# Mutating a minibinder against a Bacteroidaceae helix-turn-helix regulator

The target was a helix-turn-helix transcriptional regulator from Bacteroidaceae, or possibly one domain of it.

Target sequence: MDIGNAIKLLRKRKDISQKELSNLCGISANALCSIESGGTFPSKSTIAKICNALKIPESYLLLFSISEEDIPENKRILYKTLCESIKEDLIQNL

Starting minibinder: SNELEKLVEKHGPKSKTAFILDILAEVAKDEIKEGNKKIAKIFKKHVDEYGDDEVLEIFEKIKAQ

A model of the two together, with the target as the first chain:
Amino acid sequence: MDIGNAIKLLRKRKDISQKELSNLCGISANALCSIESGGTFPSKSTIAKICNALKIPESYLLLFSISEEDIPENKRILYKTLCESIKEDLIQNL
Amino acid sequence: SNELEKLVEKHGPKSKTAFILDILAEVAKDEIKEGNKKIAKIFKKHVDEYGDDEVLEIFEKIKAQ
């Protein structure tokens, strides 16, 4: 699971700079950069602030955080296909 | 990964698969509430193609709304 990459992806999709997002969240730009690169795992409070600033539910951020490796091998084709189809629909509507 | 395990631990004794399905169910619920008919079609196609009972259960809950 890569929540930092998910935050980066969704932020870029909404055309929001790191400076703008960090300002909306009340955190430093360096803190956001560390989160997006995987250097720091965000607190529950920080996750909530990021989702509020991006105007998405937390479940959407978590969905985009799911990696293929998180899915058990015996379910991988099943759930990867479902996750990818839902992600594709969501990203086009953002 | 370590991040998924941290999130699963936070949500109690759930398998990684159950946690992923909960995420999918919550996204689907929110999208159907907002009028996204494509999400229902995606779930139906997946159930028709693979026959997964856990995904079928999510689809049935969505239809009941």

All structures and effects on binding were computed with a model, not measured.

1. The first candidate carried K10M+V55I. Binder K10 had only grazed target K44, while V55 lay against target Y79 and L82. The candidate outperformed the starting design in silico, and both mutations were kept. In a shifted pose, M10 reached target F41, S43, K44 and I47, and I55 moved to target K75 and L78. Methionine probably suited this partly hydrophobic patch better than a lysine beside another positive charge, though either mutation could have helped.

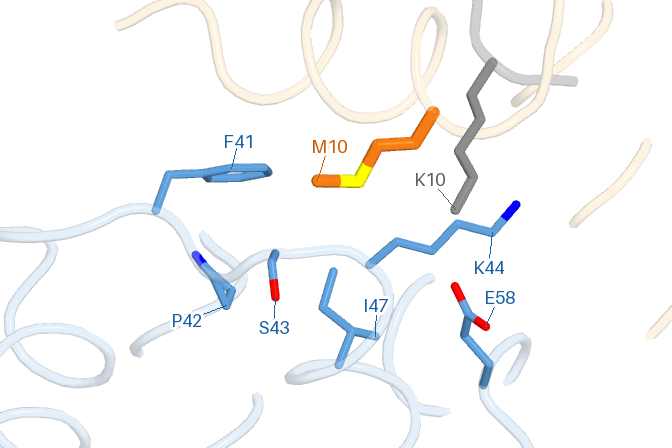
K10M beside target F41, S43, K44 and I47, with the old side chain gray, the new one orange and target residues blue. These views use one predicted model apiece and draw its polar contacts as dashes; the description keeps to bonds found in a majority of the models.

2. Next came L4I+H11Y+K29L+D30H. Binder L4 had touched target M1 and D70, H11 had hydrogen-bonded to target E58, and D30 had met target Y60; K29 had no steady partner. The result was a predicted gain, and all four were carried forward. The pose shifted again, with I4 retaining target D70. Y11 kept the hydrogen bond and added target K44 and L62, while H30 touched target P57 and hydrogen-bonded to Y60. The new rings plausibly covered more surface while still satisfying polar groups.

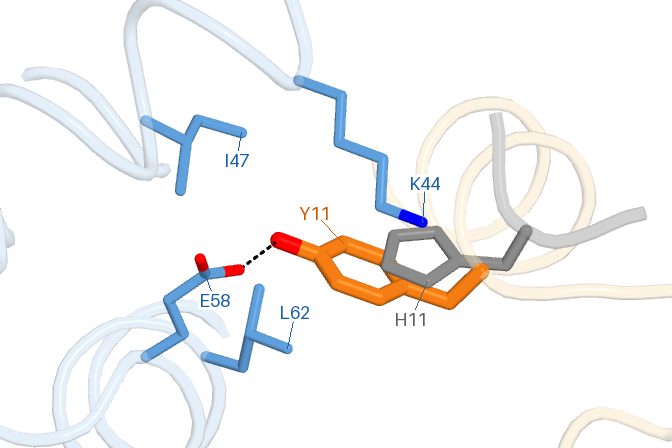
H11Y with target K44, I47, E58 and L62.

3. L7V+T17H+F43M changed binder residues that had touched target F41 and L62, Y79, and L82 and I86, respectively. It scored about level with the best design so far and was set aside. H17 hydrogen-bonded to target Y79, V7 traded target L62 for M1, and M43 only brushed target L82. The new polar contact may have offset thinner hydrophobic packing.

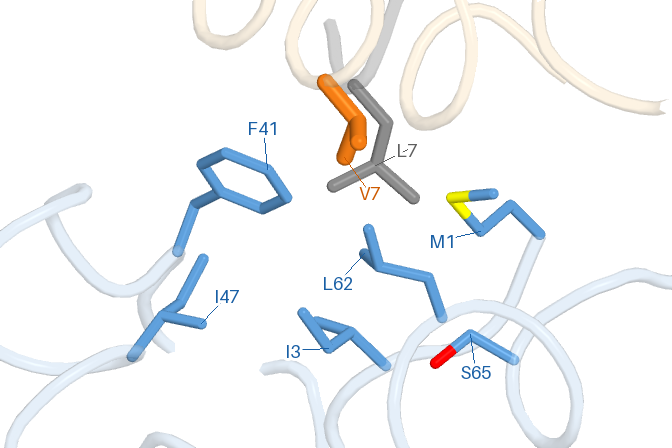
L7V with target M1, F41 and L62.

4. Before V27I+H30E+K38E, binder V27 sat among target S59, Y60, L63 and L90, H30 engaged target P57 and Y60, and K38 formed a salt bridge with target D89. This candidate was predicted to bind worse and was dropped. I27 kept the same neighbors, but E30 hardly reached target Y60 and E38 lost the salt bridge. Reduced packing and an acid beside target D89 were likely costs.

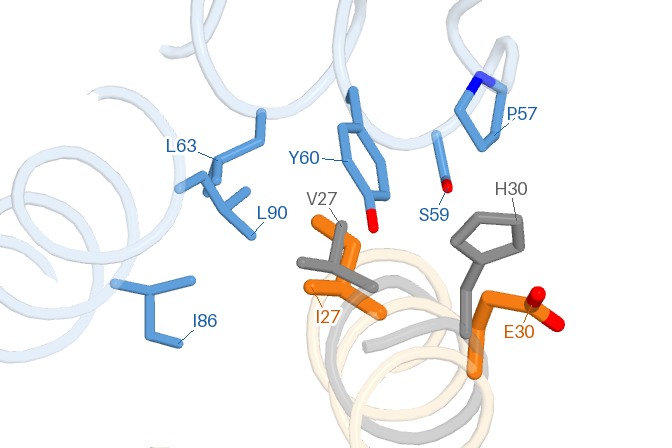
V27I+H30E with target P57, S59, Y60, L63 and L90.

5. P13A+E34K+E57K altered binder positions with no steady target contact. It scored above the best design so far and became the basis for the next candidate. K34 merely skimmed target Y60, and A13 and K57 stayed off the interface, so their contacts did not explain the gain. Binder E3, I4 and L7 now touched target M1, suggesting an indirect effect of loop shape or overall charge.

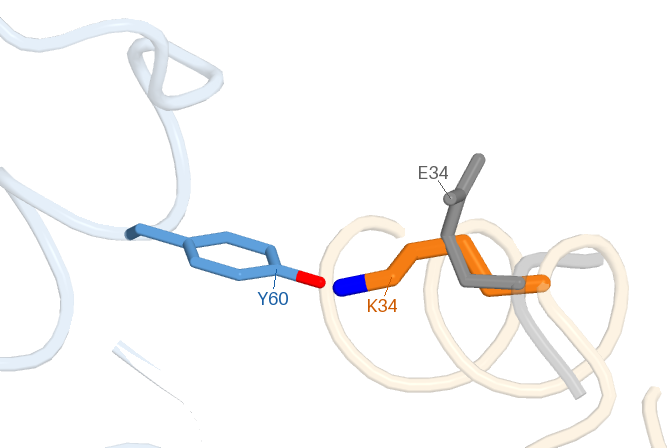
E34K with target Y60.

6. I4R+I42V replaced binder I4, which had rested against target M1 and D70, and I42, which had met target S85 and D89. The pair underperformed in silico and was not kept. R4 added a salt bridge to target D70, but V42 made only glancing contact with target L82, S85 and I86. Lost packing may have outweighed the ion pair, or arginine may itself have fitted poorly.

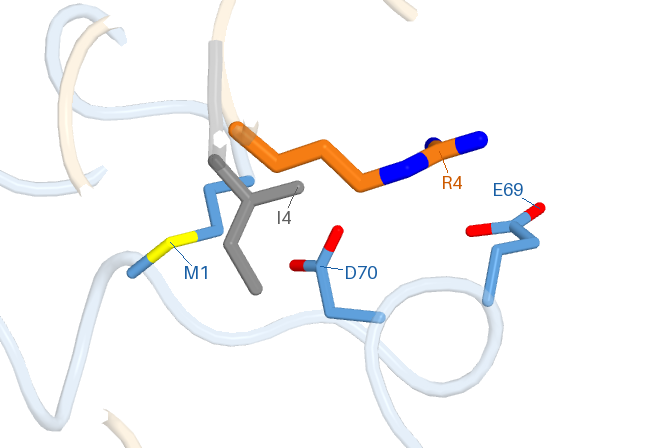
I4R with target M1, E69 and D70.

7. The next candidate was S1D+F19E+N36R. Binder S1 had grazed target M1, F19 had covered target M1 and L62, and N36 had hydrogen-bonded to target D89. A predicted loss ruled it out. R36 formed a salt bridge with target D89 and a hydrogen bond with N93, but E19 scarcely reached target L62 and D1 had no steady partner. Replacing an aromatic ring with a charge beside hydrophobic residues was a plausible cause.

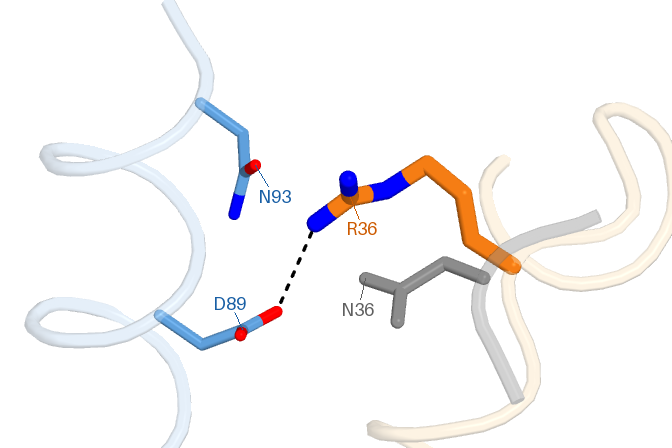
N36R with target D89 and N93.

8. In E3S+H46I, binder E3 had touched target M1 and F41 and hydrogen-bonded to the backbone of I3. Binder H46 had lain against target L78, T81 and L82, hydrogen-bonding to T81 and the L82 backbone. The candidate scored far below the best design so far and was discarded. I46 kept its neighbors without the hydrogen bonds, S3 touched only target D2, and binder I4, L7 and F19 lost target M1. Loosening around the target's N terminus may have mattered, though neither mutation was isolated.

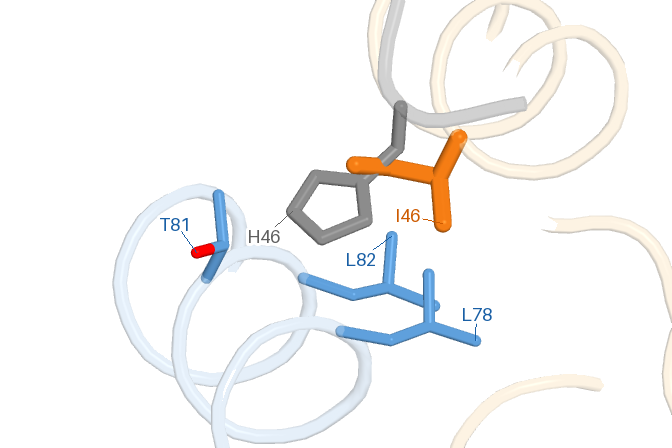
H46I with target L78, T81 and L82.

9. E3D+K16H+K38L+D52T also changed binder E3, next to target M1, I3 and F41. K16 had brushed target D70, K38 had touched target D89, and D52 had formed a salt bridge with target K75. The predicted loss was large, and none was retained. D3 preserved the glutamate's contacts and L38 stayed on target D89, while H16 had no steady partner. T52 still met target L78 but could not form the salt bridge, perhaps the most costly change.

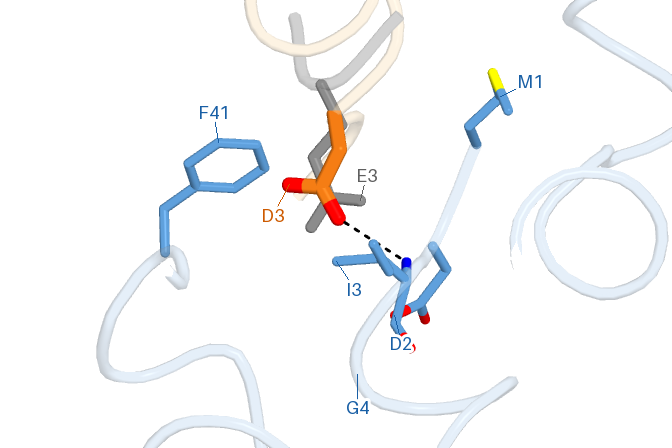
E3D with target M1, D2, I3 and F41.

10. K41E+H46A combined a charge reversal away from the interface with removal of the binder histidine bonded to target T81 and L82. Predicted binding was essentially unchanged, and the best design so far stood. A46 only skimmed target L78 and L82, while binder I20, L24 and I42 gained target Y79, L82 and I86, respectively. The histidine's hydrogen bonds therefore appeared dispensable, possibly because nearby packing compensated.

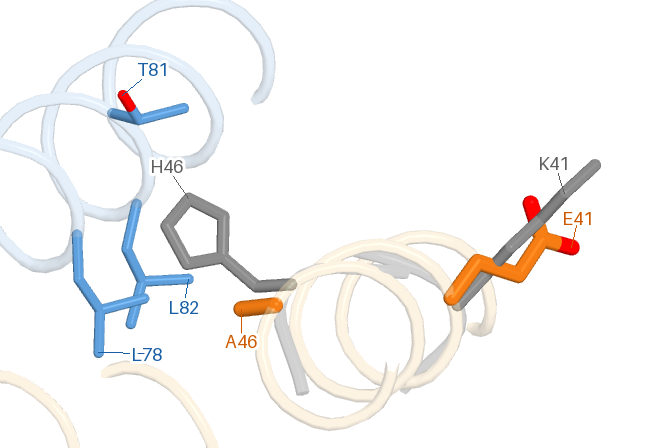
K41E+H46A, with target L78, T81 and L82 drawn.

11. With K16N+V27I, the outgoing binder lysine had grazed target D70, and the valine had nestled against target S59, Y60 and L63. The candidate was predicted to bind worse and was left behind. N16 reached target P72 and I27 added target L90, but binder I20 and I23 lost target I66. The bulkier isoleucine may have nudged the binder's second helix out of place, although N16 could also have contributed.

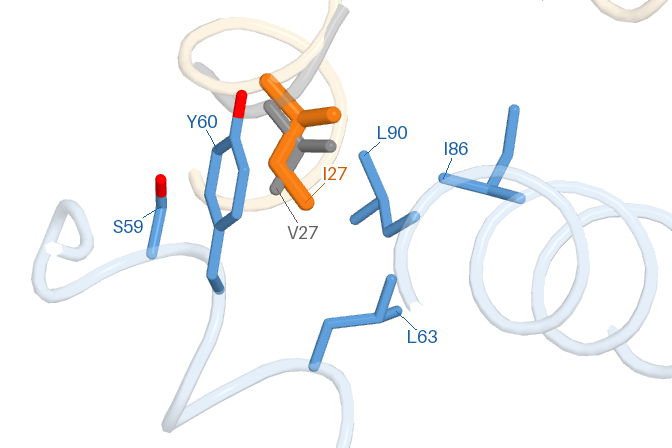
V27I with target S59, Y60, L63 and L90.

12. E3S+H30V+H46T changed binder E3 at target M1, I3 and F41, H30 at target P57 and Y60, and H46 at target L78, T81 and L82. It underperformed in silico and was dropped. S3 only brushed target F41, V30 lost target P57, and T46 lost target T81. Binder I4, L7 and F19 again left target M1, consistent with E3 helping to hold that region.

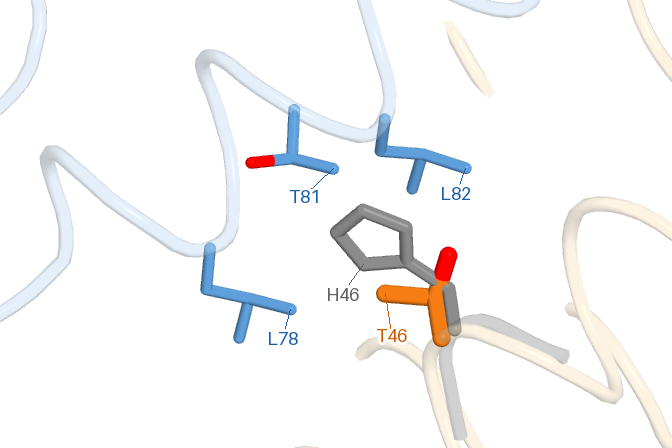
H46T with target L78, T81 and L82.

13. Before L24Y+K38E+H46D, binder L24 touched target C83, K38 touched target D89, and H46 lay along target L78, T81 and L82. Modelled binding was far worse, so nothing was adopted. Y24 moved onto target L82 and I86, E38 nearly left target D89, and D46 lost target L78. Crowding by tyrosine, repulsion between acids and a charge beside leucines were all possible causes.

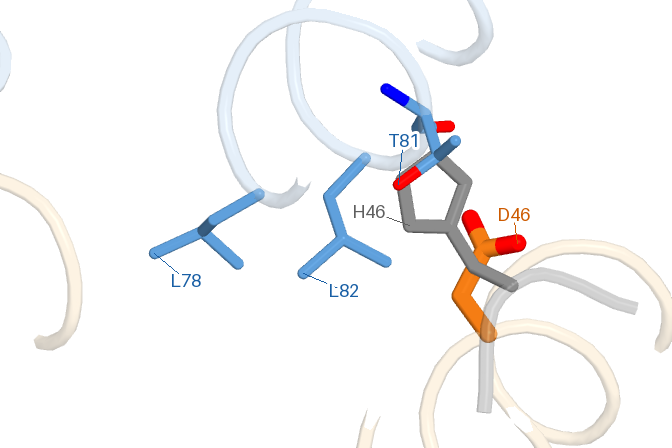
H46D with target L78, T81 and L82.

14. E3S+M10S+H30A+H46P spanned the interface. Binder E3 had held the target's N terminus, M10 the patch around target F41 and I47, H30 target P57 and Y60, and H46 the target helix around T81. A large predicted loss followed, and the set was rejected. The pose shifted, with S3 and S10 making faint contact, A30 keeping only target Y60, and P46 lacking a steady partner. Smaller side chains probably gave up packing, and proline may have distorted the binder's third helix.

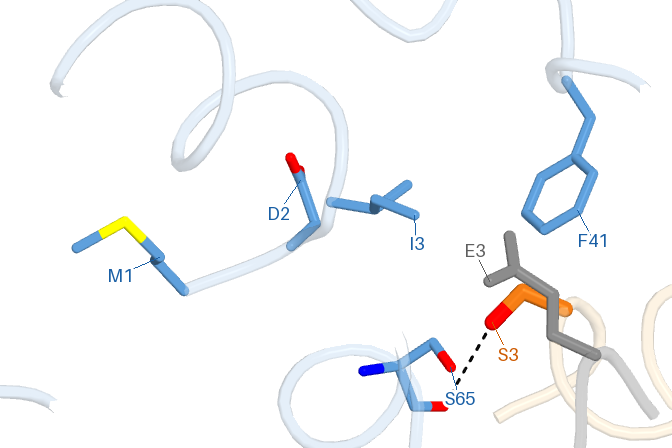
E3S with target M1, D2, I3, F41 and S65.

15. In Y11L+E31V, binder Y11 had hydrogen-bonded to target E58 while touching K44 and L62. Binder E31 had hydrogen-bonded to target Y60 and touched L90, close to the like-charged D89. The pair scored below the best design so far and was not kept. In a shifted pose, L11 retained target K44 and L62 and V31 met target Y60 and S85. Neither side chain could hydrogen-bond, suggesting that the polar groups had helped position the binder.

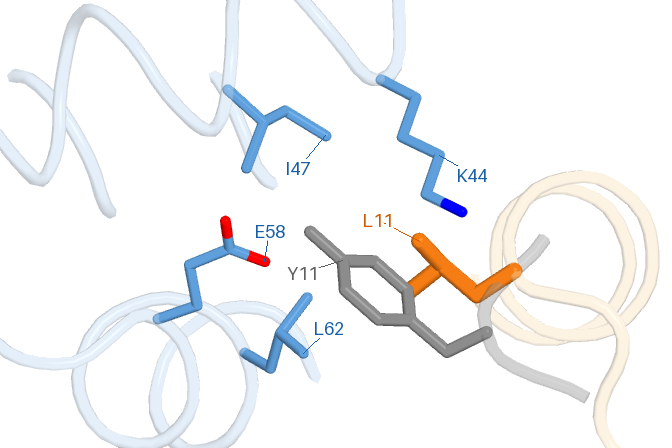
Y11L with target K44, I47, E58 and L62.

16. S1D+E3I replaced binder S1, which had brushed target M1, and E3, which had touched target M1 and F41 and bonded to the I3 backbone near the acidic D2. The outcome was a predicted loss, and both were discarded. The new isoleucine kept the packing but lacked the hydrogen bond, and D1 made no steady contact. That bond may have been worth the nearby repulsion, though S1D had also appeared in losing candidate 7.

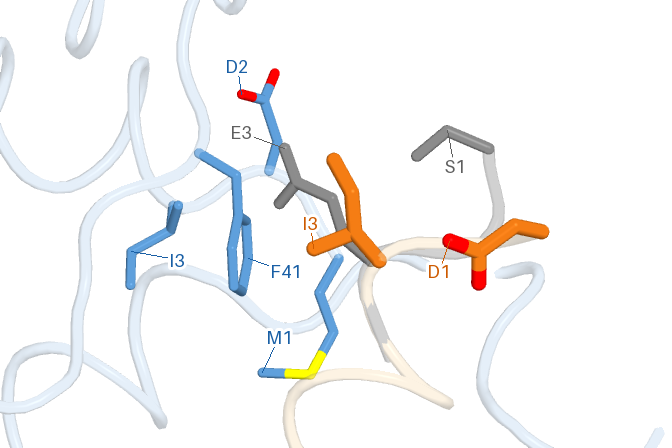
S1D+E3I with target M1, D2, I3 and F41.

17. E3S+I4L+H46I changed binder E3 at target M1, I3 and F41, I4 at target M1 and D70, and H46 at target L78, T81 and L82. It underperformed by a wide margin in silico and was dropped. S3 kept the bond to the target I3 backbone and I46 kept its packing, but binder positions 3, 4, 7 and 19 all lost target M1. That hydrogen bond alone was apparently not enough to preserve the interface.

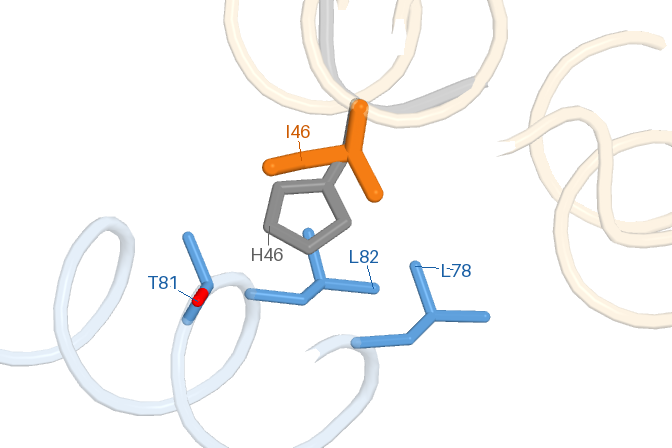
H46I beside target L78, T81 and L82.

The best design overall was candidate 5, which had accumulated L4I+K10M+H11Y+P13A+K29L+D30H+E34K+V55I+E57K. It was predicted to bind far better than the starting design, with a confidently modelled interface.

Final sequence: SNEIEKLVEMYGAKSKTAFILDILAEVALHEIKKGNKKIAKIFKKHVDEYGDDEILKIFEKIKAQ

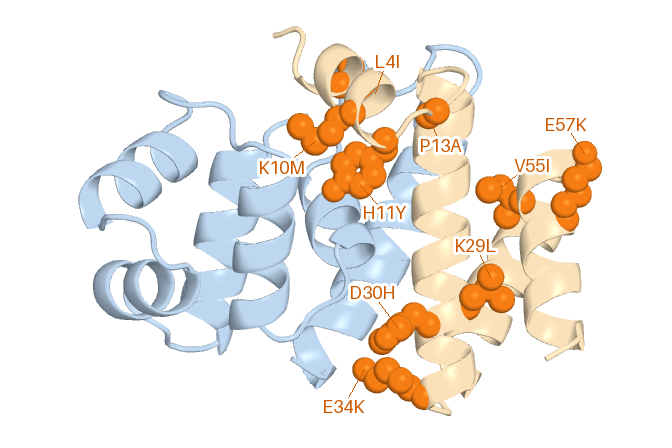
The final complex, with the target pale blue, the binder pale orange and side chains that differ from the start as orange spheres.

The predictions favored broad hydrophobic coverage. In the binder's first helix, I4, L7 and M10, helped by F19 from the second, covered target M1, F41, I47 and L62. Aliphatic side chains at binder positions 20, 23 and 27 lined target Y60, L62, L63, I66 and I71. Binder L21, L24, I42, F43, Y50 and I55 supplied sizeable nonpolar surfaces along the target helix from I77 to D89.

They also favored polar groups that packed as well as bonded: glutamate at binder position 3 for the target's N terminus, tyrosine at 11 for target E58, glutamate at 31 and histidine at 30 around target Y60, and aspartate at 52 for target K75. Binder H46 looked well connected, yet alanine was tolerated there.

Candidates were predicted to bind worse when they replaced binder E3, enlarged V27, shortened I42, removed the polar groups at 11 and 31, or placed acids at 1, 19, 30, 38 or 46. Isoleucine, threonine and proline at 46 also appeared only in predicted losses, but always alongside E3S. Because every mutation came with others, these are patterns to avoid, with the cost of each single change still uncertain.